# Design review: an antibody Fv against an actinomycete cupin

The binder covered a patch of β-strands and adjoining loops on an (S)-ureidoglycine aminohydrolase cupin domain-containing protein from Actinomycetes. Much of this surface was polar and acidic, with an arginine and a small nonpolar area alongside.

Target sequence: MTDHLLAPNAVLQGADVALADNPLAPEDVVAGSPRSGIVSLAAVGDTEVGVWELGVGVVQDTEVDEAFVVLSGEATVDFADGTPSLELRAGSIGRLAAGARTTWTVRETLRKVYVA

Starting Fv: VH: QVQLKQSGPGLVQPSQSLSITCTVSGFSLTDARIHWVRQSPGKGLEWLGVIFADGSEIYNTPFTSRLSINKDNSKSQVFFKMNSLQSNDTAIYYCAREEKSERGGLDYWGQGTLVTVSA VL: DILLTQSPVILSVSPGERVSFSCRASQSVTNYLHWYQQRTNGSPRLLIKYASTLVDGIPSRFSGSGSGTDFTLSINSVESEDIADYYCQQSKALPLTFGAGTKLELK

Co-folded model of the target and the binder:
């Protein structure tokens, strides 16, 4: 058993990965009762590769530097600084800057692979 | 073929609860989001909340404490319940459909349920 | 909340005239702006979605334009069955919000 779920020269199906509960701070939940899950899959160089999920609802967050690929779901990411919103769906590839203040409006549970 | 048919009471006493059933046909509740909107002379068209395809709900902030929306996918029914009605809750209440993943407005509406809360 | 301001409150026109309805959003809604018609004693009826897409079954005399914060619904030749209230609605953000409406009446 390794420290990571994704061993070298191996593959997982991202849709099937079991996630650990990722409790949301009550002050970050703007609407609904969304649940979040996360798991780290591997360290690749200095980066972490993982899977993250957020259920239907509206949630505020402060981002880290990351790239991501959306596996499933539908959401809008709004930025407090007026940066144009991101419209996310399956297949979306996105980037978030460290410190960005965001609001996620999730309309279908969104699951993404992230690299951070 | 798409229809939303509403039932429920017309006259409600103050501080009572309102229950409306929206029965849908011509589509599956797993492919749609059902919104509730009311219309009154004082506030016009006012969005109350939505139940999503997966059964999750979001309510407009003023109504969070007294509104619940539920559904039964197998019966094609959406249930609206609002507690503690006051005279300013007098309005026509509508259920309306949004197709899942479209965000293209509310394309079909129920006939409306007039709710009068006696002063 | 995104405020939608419709103007004018009332439009009085003669049959056959072109008429335009204005809706201004307090912040950008991109193209998530929709238009409805409501006749007396009727439910709202979706006319235009995404600012400019005509809904199936709606007469081609109706059209929509705009993006961001300024939107227009037009009827290129008003007919008597067009007498109604007209509302804009945004779906960019929750809560969904509606304008206060513009009443179309015949002179």
């Amino acid at each position: 058993m390794t420290d990571h779920l994704l061993a070298p020269n191996a593959v997982l199906q991202g849709a099937d990965v079991a996630l650990a509960d990722n409790p949301l701070a009550p002050e970050d939940v703007v609407a609904g009762s969304p649940r979040s899950g996360i798991v780290s899959l591997a360290a690749v160089g200095d980066t972490e590769v993982g899977v993250w999920e957020l259920g239907v609802g509206v949630v505020q967050d402060t981002e880290v530097d990351e790239a991501f690929v959306v596996l499933s779901g539908e959401a809008t990411v709004d930025f407090a600084d007026g940066t144009p919103s991101l419209e996310l769906r399956a297949g979306s590839i996105g980037r978030l800057a460290a410190g960005a203040r965001t609001t996620w409006t999730v309309r279908e549970t969104l699951r993404k692979v992230y690299v951070a | 073929q798409v229809q939303l048919k509403q039932s429920g009471p017309g006259l409600v006493q103050p501080s009572q609860s309102l229950s409306i059933t929206c029965t849908v046909s011509g589509f599956s509740l797993t492919d749609a989001r059902i919104h509730w909107v009311r219309q009154s002379p004082g506030k016009g068209l006012e969005w109350l909340g939505v139940i999503f395809a997966d059964g999750s709900e979001i309510y407009n902030t003023p109504f969070t404490s007294r509104l619940s929306i539920n559904k039964d996918n197998s019966k094609s029914q959406v249930f609206f319940k609002m507690n503690s009605l006051q005279s300013n809750d007098t309005a026509i209440y509508y259920c309306a459909r949004e197709e899942k993943s479209e965000r293209g407005g509310l394309d079909y509406w129920g006939q409306g349920t007039l709710v009068t809360v006696s002063a | 909340d995104i405020l939608l301001t419709q103007s004018p409150v009332i439009l009085s026109v003669s049959p056959g005239e072109r008429v335009s309805f204005s809706c201004r959003a307090s912040q950008s809604v991109t193209n998530y702006l929709h238009w409805y018609q409501q006749r007396t004693n009727g439910s709202p009826r979706l006319l235009i979605k995404y600012a400019s897409t005509l809904v199936d079954g709606i007469p081609s005399r109706f059209s929509g334009s705009g993006s961001g914060t300024d939107f227009t619904l037009s009827i290129n030749s008003v007919e008597s069955e067009d007498i109604a209230d007209y509302y804009c609605q945004q779906s960019k953000a929750l809560p969904l919000t509606f304008g206060a409406g513009t009443k179309l009446e015949l002179k």

Numbering ran sequentially along each chain, without an antibody scheme. All structures and outcomes were computed, so verdicts on binding described modelled interfaces that no experiment had checked.

Target E74, D78, E87 and E108 supplied the negative charge, while target V56, G57 and R107 offered surfaces for packing. A script chose the changes, and each candidate was compared with its parent, the best design up to that point.

## CDR-H2 and the surface around target V56

The first candidate carried heavy-chain F52→Y, at a ring that rested against target V56 and R107. It scored far below the parent, and no reliable binding arrangement emerged. Tyrosine adds only a hydroxyl, so the site may have lacked room or a partner for that polar group.

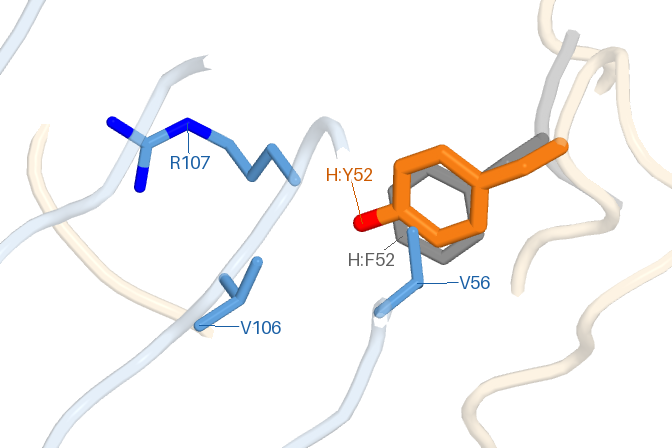
Heavy-chain F52→Y beside target V56 and R107, with the old side chain gray, the new one orange and target residues blue. Only one of the repeated predictions is pictured each time, with dashes for its possible hydrogen bonds; the description keeps to bonds found in a majority of the models.

Heavy-chain I58→V shortened a side chain that lay against target G57. This was a much poorer predicted binder, with an uncertain placement. Glycine leaves its backbone exposed, and isoleucine may have covered it in a way that valine could not.

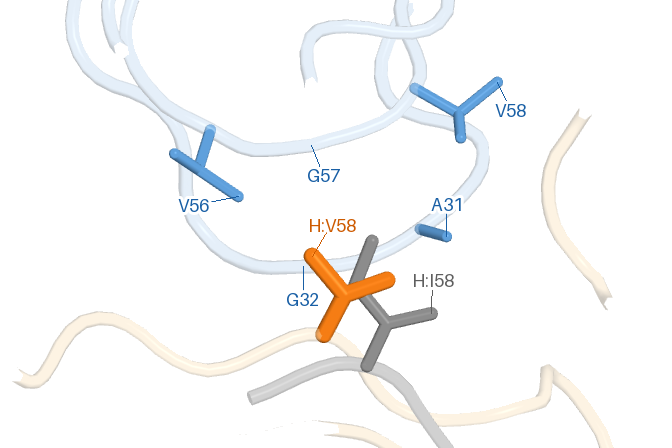
Heavy-chain I58→V near target A31, G32, V56, G57 and V58.

Heavy-chain D54→N removed the charge from a residue that only grazed target V56 and T109. The change was predicted to destabilize the complex greatly, and its contacts could not be assigned with confidence. The aspartate's slight contacts did not explain so large an effect.

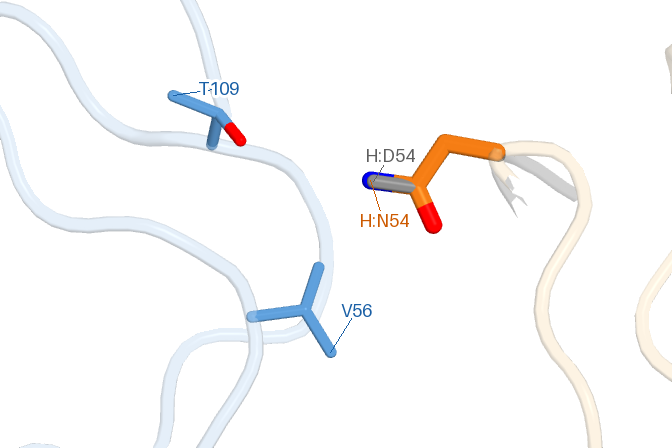
Heavy-chain D54→N, laid onto the parent's pose, with target V56 and T109.

Heavy-chain I58→T put a polar group in place of the isoleucine covering target G57. The candidate scored far below the parent and had no dependable docking. Threonine, like valine, keeps the branching but is shorter, which suggested that reach mattered. The starting design remained the parent.

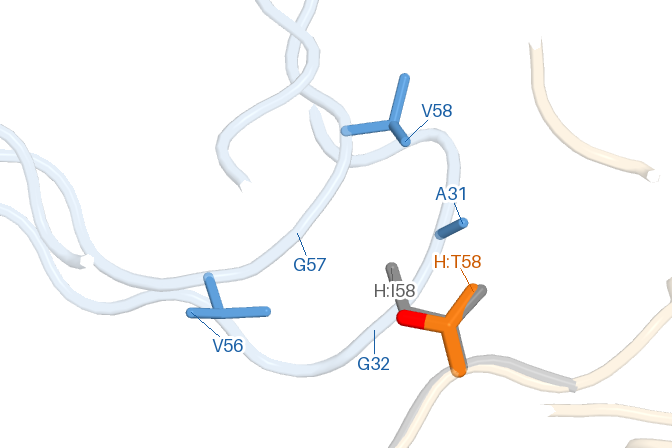
Heavy-chain I58→T, laid onto the parent's pose, near target V56, G57 and V58.

## CDR-L3 and CDR-H2 at the flanks of the site

Light-chain K92→R, A93→S, L94→A and P95→L came together. Light-chain K92 had formed a salt bridge with target D78 and a hydrogen bond to target S85. Light-chain L94 had brushed target T105, and the other two residues had no lasting contact.

This candidate scored above the parent, and all four changes were carried forward. The arginine kept the lysine's partners, the new alanine lightly met target V58 and T105, and the serine and leucine made no steady contact. Arginine's broad guanidinium group may have suited the carboxylate better, or losing proline may have let the loop settle differently. No single change could be credited.

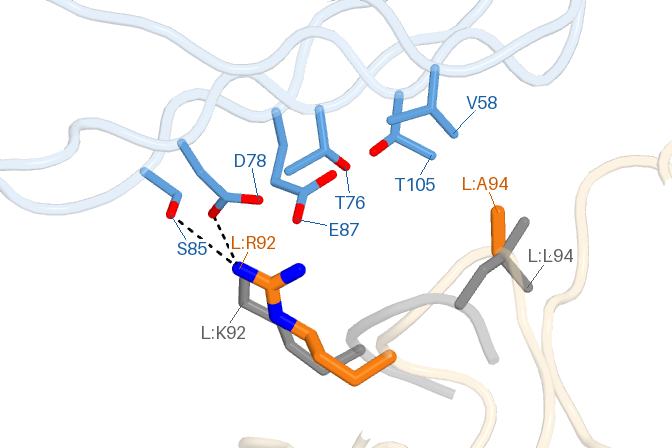
Light-chain K92→R and L94→A with target V58, D78, S85 and T105.

Heavy-chain S56→N enlarged a residue that sat against target V56. The result was a much poorer predicted binder, although asparagine still lay against the same valine. A larger polar amide may have fitted that nonpolar neighbour badly, but the contacts showed no clear cause.

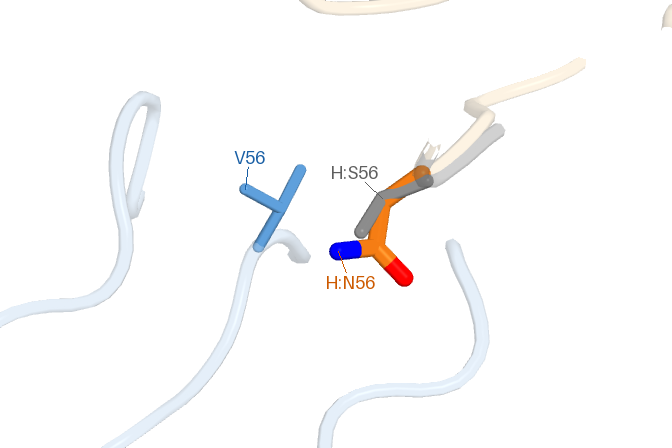
Heavy-chain S56→N next to target V56.

Heavy-chain D54→M replaced the aspartate skirting target V56 and T109 with a flexible nonpolar side chain. It scored far below the parent, leaving the binding geometry unresolved. Both asparagine and methionine lack the negative charge, so the carboxylate may have had an indirect role, perhaps in shaping the loop.

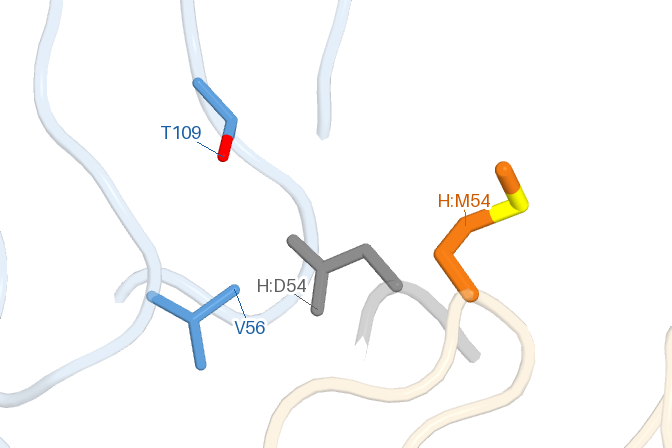
Heavy-chain D54→M with target V56 and T109.

Light-chain R92→M altered the residue bonded to target D78 and S85. It was predicted to destabilize the complex severely, and the Fv could not be placed reliably. Methionine is long but cannot form a salt bridge, which pointed to a need for positive charge here.

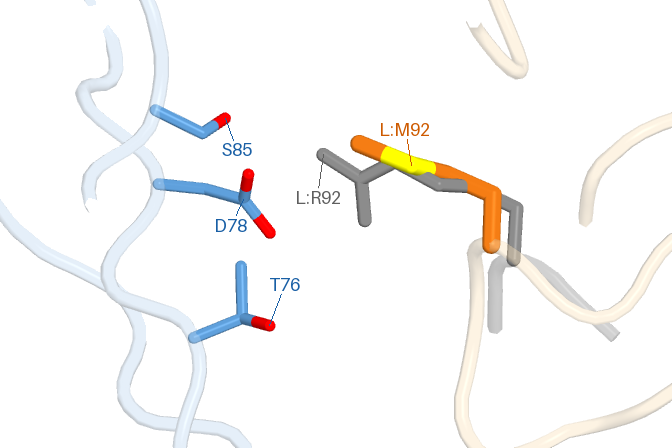
Light-chain R92→M facing target T76, D78 and S85.

The next candidate combined heavy-chain D54→S and I58→V with light-chain R92→Y and A94→V. In the parent, the aspartate lightly touched target V56 and T109, and the isoleucine skimmed target A31, G32, V56 and G57. The arginine bonded to target D78 and S85, while the alanine grazed target V58 and T105.

It was a far poorer predicted binder, with no trustworthy arrangement. Shortening the isoleucine and removing either charge had each been costly alone, so several causes were plausible.

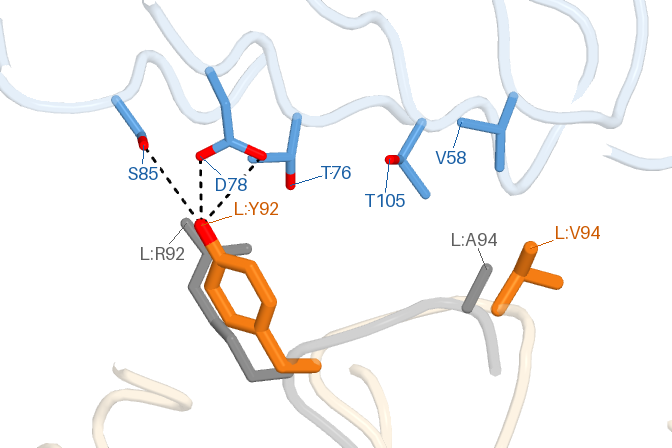
Light-chain R92→Y and A94→V with target V58, D78, S85 and T105.

## The loops around target E74, R107 and E108

Heavy-chain R33→H, F52→Y, S56→N and S101→F were tried together. Heavy-chain R33 had made salt bridges with target E74 and E108, and heavy-chain S101 had hydrogen-bonded to the same pair. The other two residues had leaned on target V56, the phenylalanine also on target R107.

The combination scored far below the parent and gave no reliable contacts. It repeated two unfavourable changes, removed a dependable positive charge and put a bulky ring beside acidic residues, any of which could have contributed.

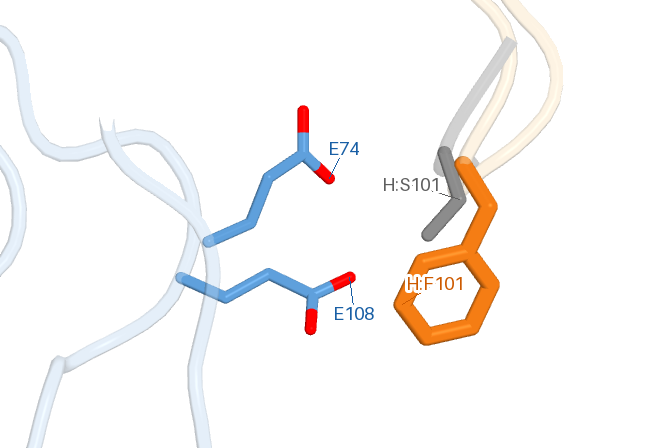
Heavy-chain S101→F, laid onto the parent's pose, with target E74 and E108.

Another candidate joined heavy-chain S56→G and K100→L to light-chain A94→L and L96→F. The serine had rested on target V56, the lysine had brushed target E108, and the alanine had grazed target V58 and T105. Light-chain L96 had no persistent target contact.

The set was predicted to destabilize the complex greatly. The glycine only skimmed target V56 and heavy-chain L100 made no steady contact. Light-chain L94 settled against target T105, while light-chain F96 had no regular partner. Elsewhere, heavy-chain D54 and R103 gained hydrogen bonds to target T109 and T76 respectively, and heavy-chain S101 lost its bonds to target E74 and E108. Reduced packing or charge may have outweighed the gains, but the cause was not isolated.

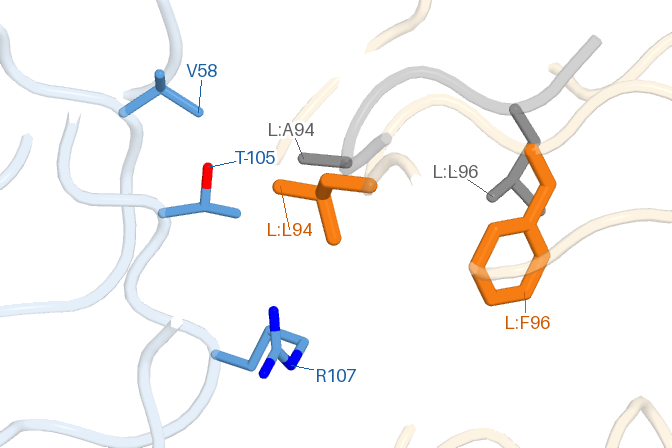
Light-chain A94→L and L96→F with target V58, T105 and R107.

Light-chain L96→F was then made alone, at the leucine that lacked steady target contact. This was a better predicted binder and became the parent. Phenylalanine made no lasting contact either, so any benefit was probably indirect, perhaps through firmer support of neighbouring loops. The preceding combination had thus contained a change that helped on its own.

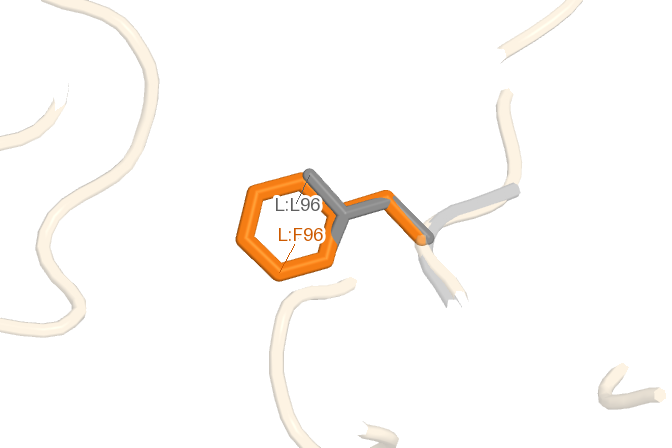
Light-chain L96→F, with no target residue near enough to be drawn.

Heavy-chain R33→H, now alone, replaced the arginine that bridged target E74 and E108 close to the like charge of target R107. The candidate scored far below the parent, with its position on the target uncertain. Histidine is shorter and mostly neutral, so the salt bridges were probably worth more than any relief from repulsion.

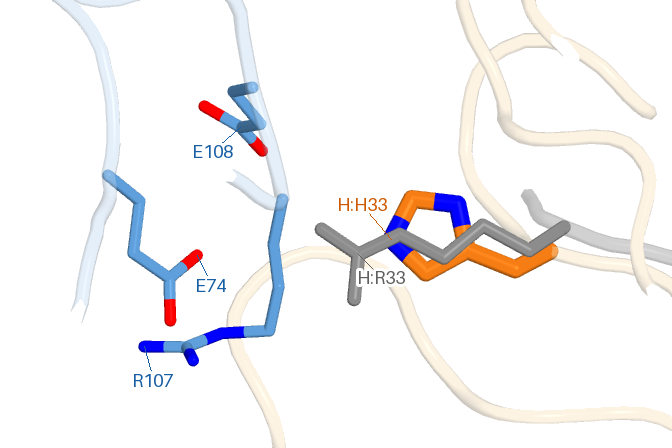
Heavy-chain R33→H among target E74, R107 and E108.

Heavy-chain R103→P changed an arginine that formed a salt bridge with target E87 and lay along target R107 despite their shared charge. A much poorer predicted binder resulted. Proline made only glancing contact with target E74, and heavy-chain S101 lost its hydrogen bonds to target E74 and E108. The missing salt bridge and packing, together with proline's restricted backbone, were likely causes.

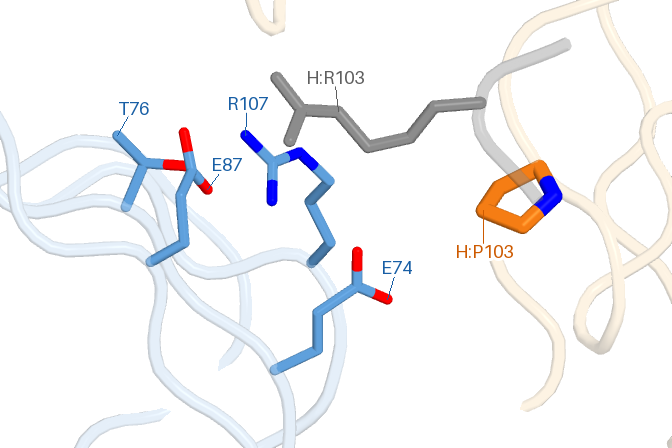
Heavy-chain R103→P with target E74, T76, E87 and R107.

Heavy-chain F52→R exchanged the ring lying against target V56 and R107 for a charged side chain. It was predicted to destabilize the complex strongly, and no convincing docking emerged. Repulsion from target R107 was possible, and together with the tyrosine result this suggested a preference for a wholly nonpolar ring.

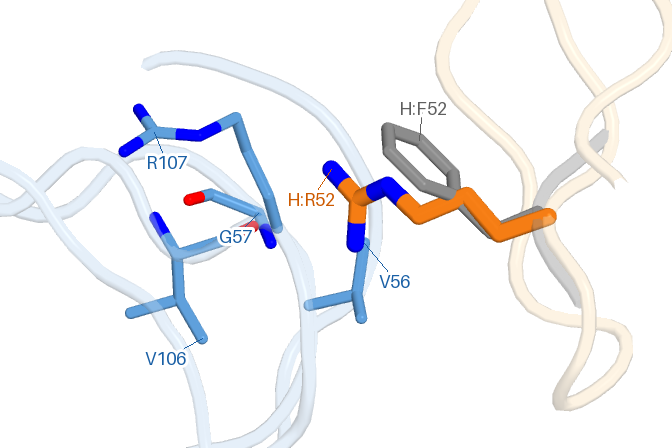
Heavy-chain F52→R, laid onto the parent's pose, with target V56, G57 and R107.

Heavy-chain S101→G removed the side chain of a residue hydrogen-bonded to target E74 and E108. The candidate scored above the parent, and the change was kept. Glycine met those glutamates only lightly, so the bonds appeared dispensable. Its backbone freedom or small size may have let CDR-H3 sit more comfortably, though the contacts did not explain the gain.

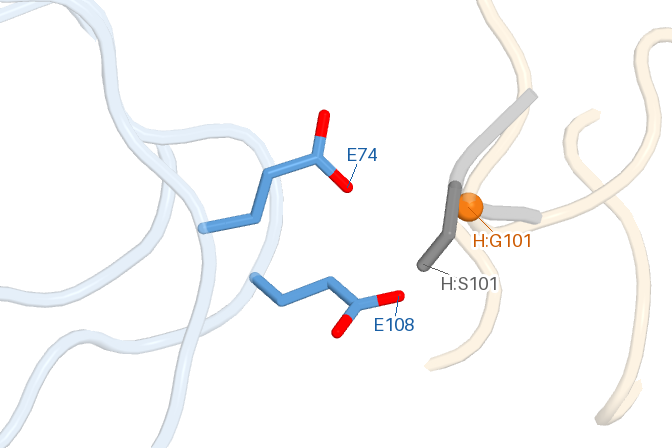
Heavy-chain S101→G beside target E74 and E108.

## The whole interface

The best design carried heavy-chain S101→G and light-chain K92→R, A93→S, L94→A, P95→L and L96→F. It scored far above the starting design, and its interface was predicted with confidence.

Best Fv: VH: QVQLKQSGPGLVQPSQSLSITCTVSGFSLTDARIHWVRQSPGKGLEWLGVIFADGSEIYNTPFTSRLSINKDNSKSQVFFKMNSLQSNDTAIYYCAREEKGERGGLDYWGQGTLVTVSA VL: DILLTQSPVILSVSPGERVSFSCRASQSVTNYLHWYQQRTNGSPRLLIKYASTLVDGIPSRFSGSGSGTDFTLSINSVESEDIADYYCQQSRSALFTFGAGTKLELK

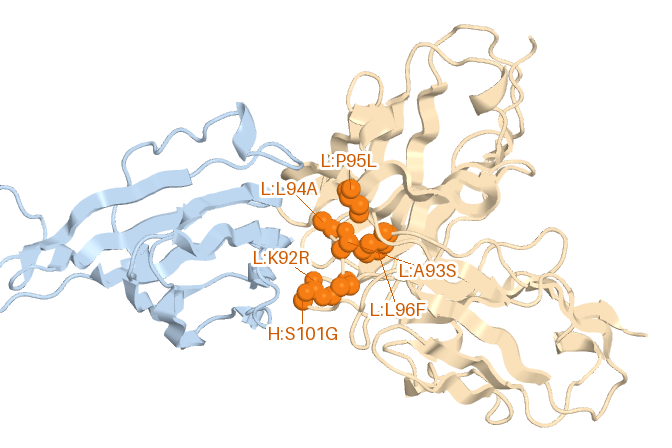
The whole final complex, with the target pale blue, the binder pale orange and side chains that differ from the start as orange spheres.

The predictions favored long, positive side chains facing the acidic strands: heavy-chain R33 at target E74 and E108, heavy-chain R103 at target E87 and T76, and light-chain R92 at target D78 and S85. Heavy-chain K100 lay against target E108 but was never tested alone.

Around target V56, G57 and R107, they favored the nonpolar ring of heavy-chain F52, the compact heavy-chain S56 and the full reach of heavy-chain I58. Heavy-chain D54 and G101 and light-chain F96 were preferred despite little or no direct contact. The predictions argued against neutralizing the interface arginines or the CDR-H2 aspartate, putting proline at heavy-chain position 103, and altering the size or polarity of the CDR-H2 packing residues.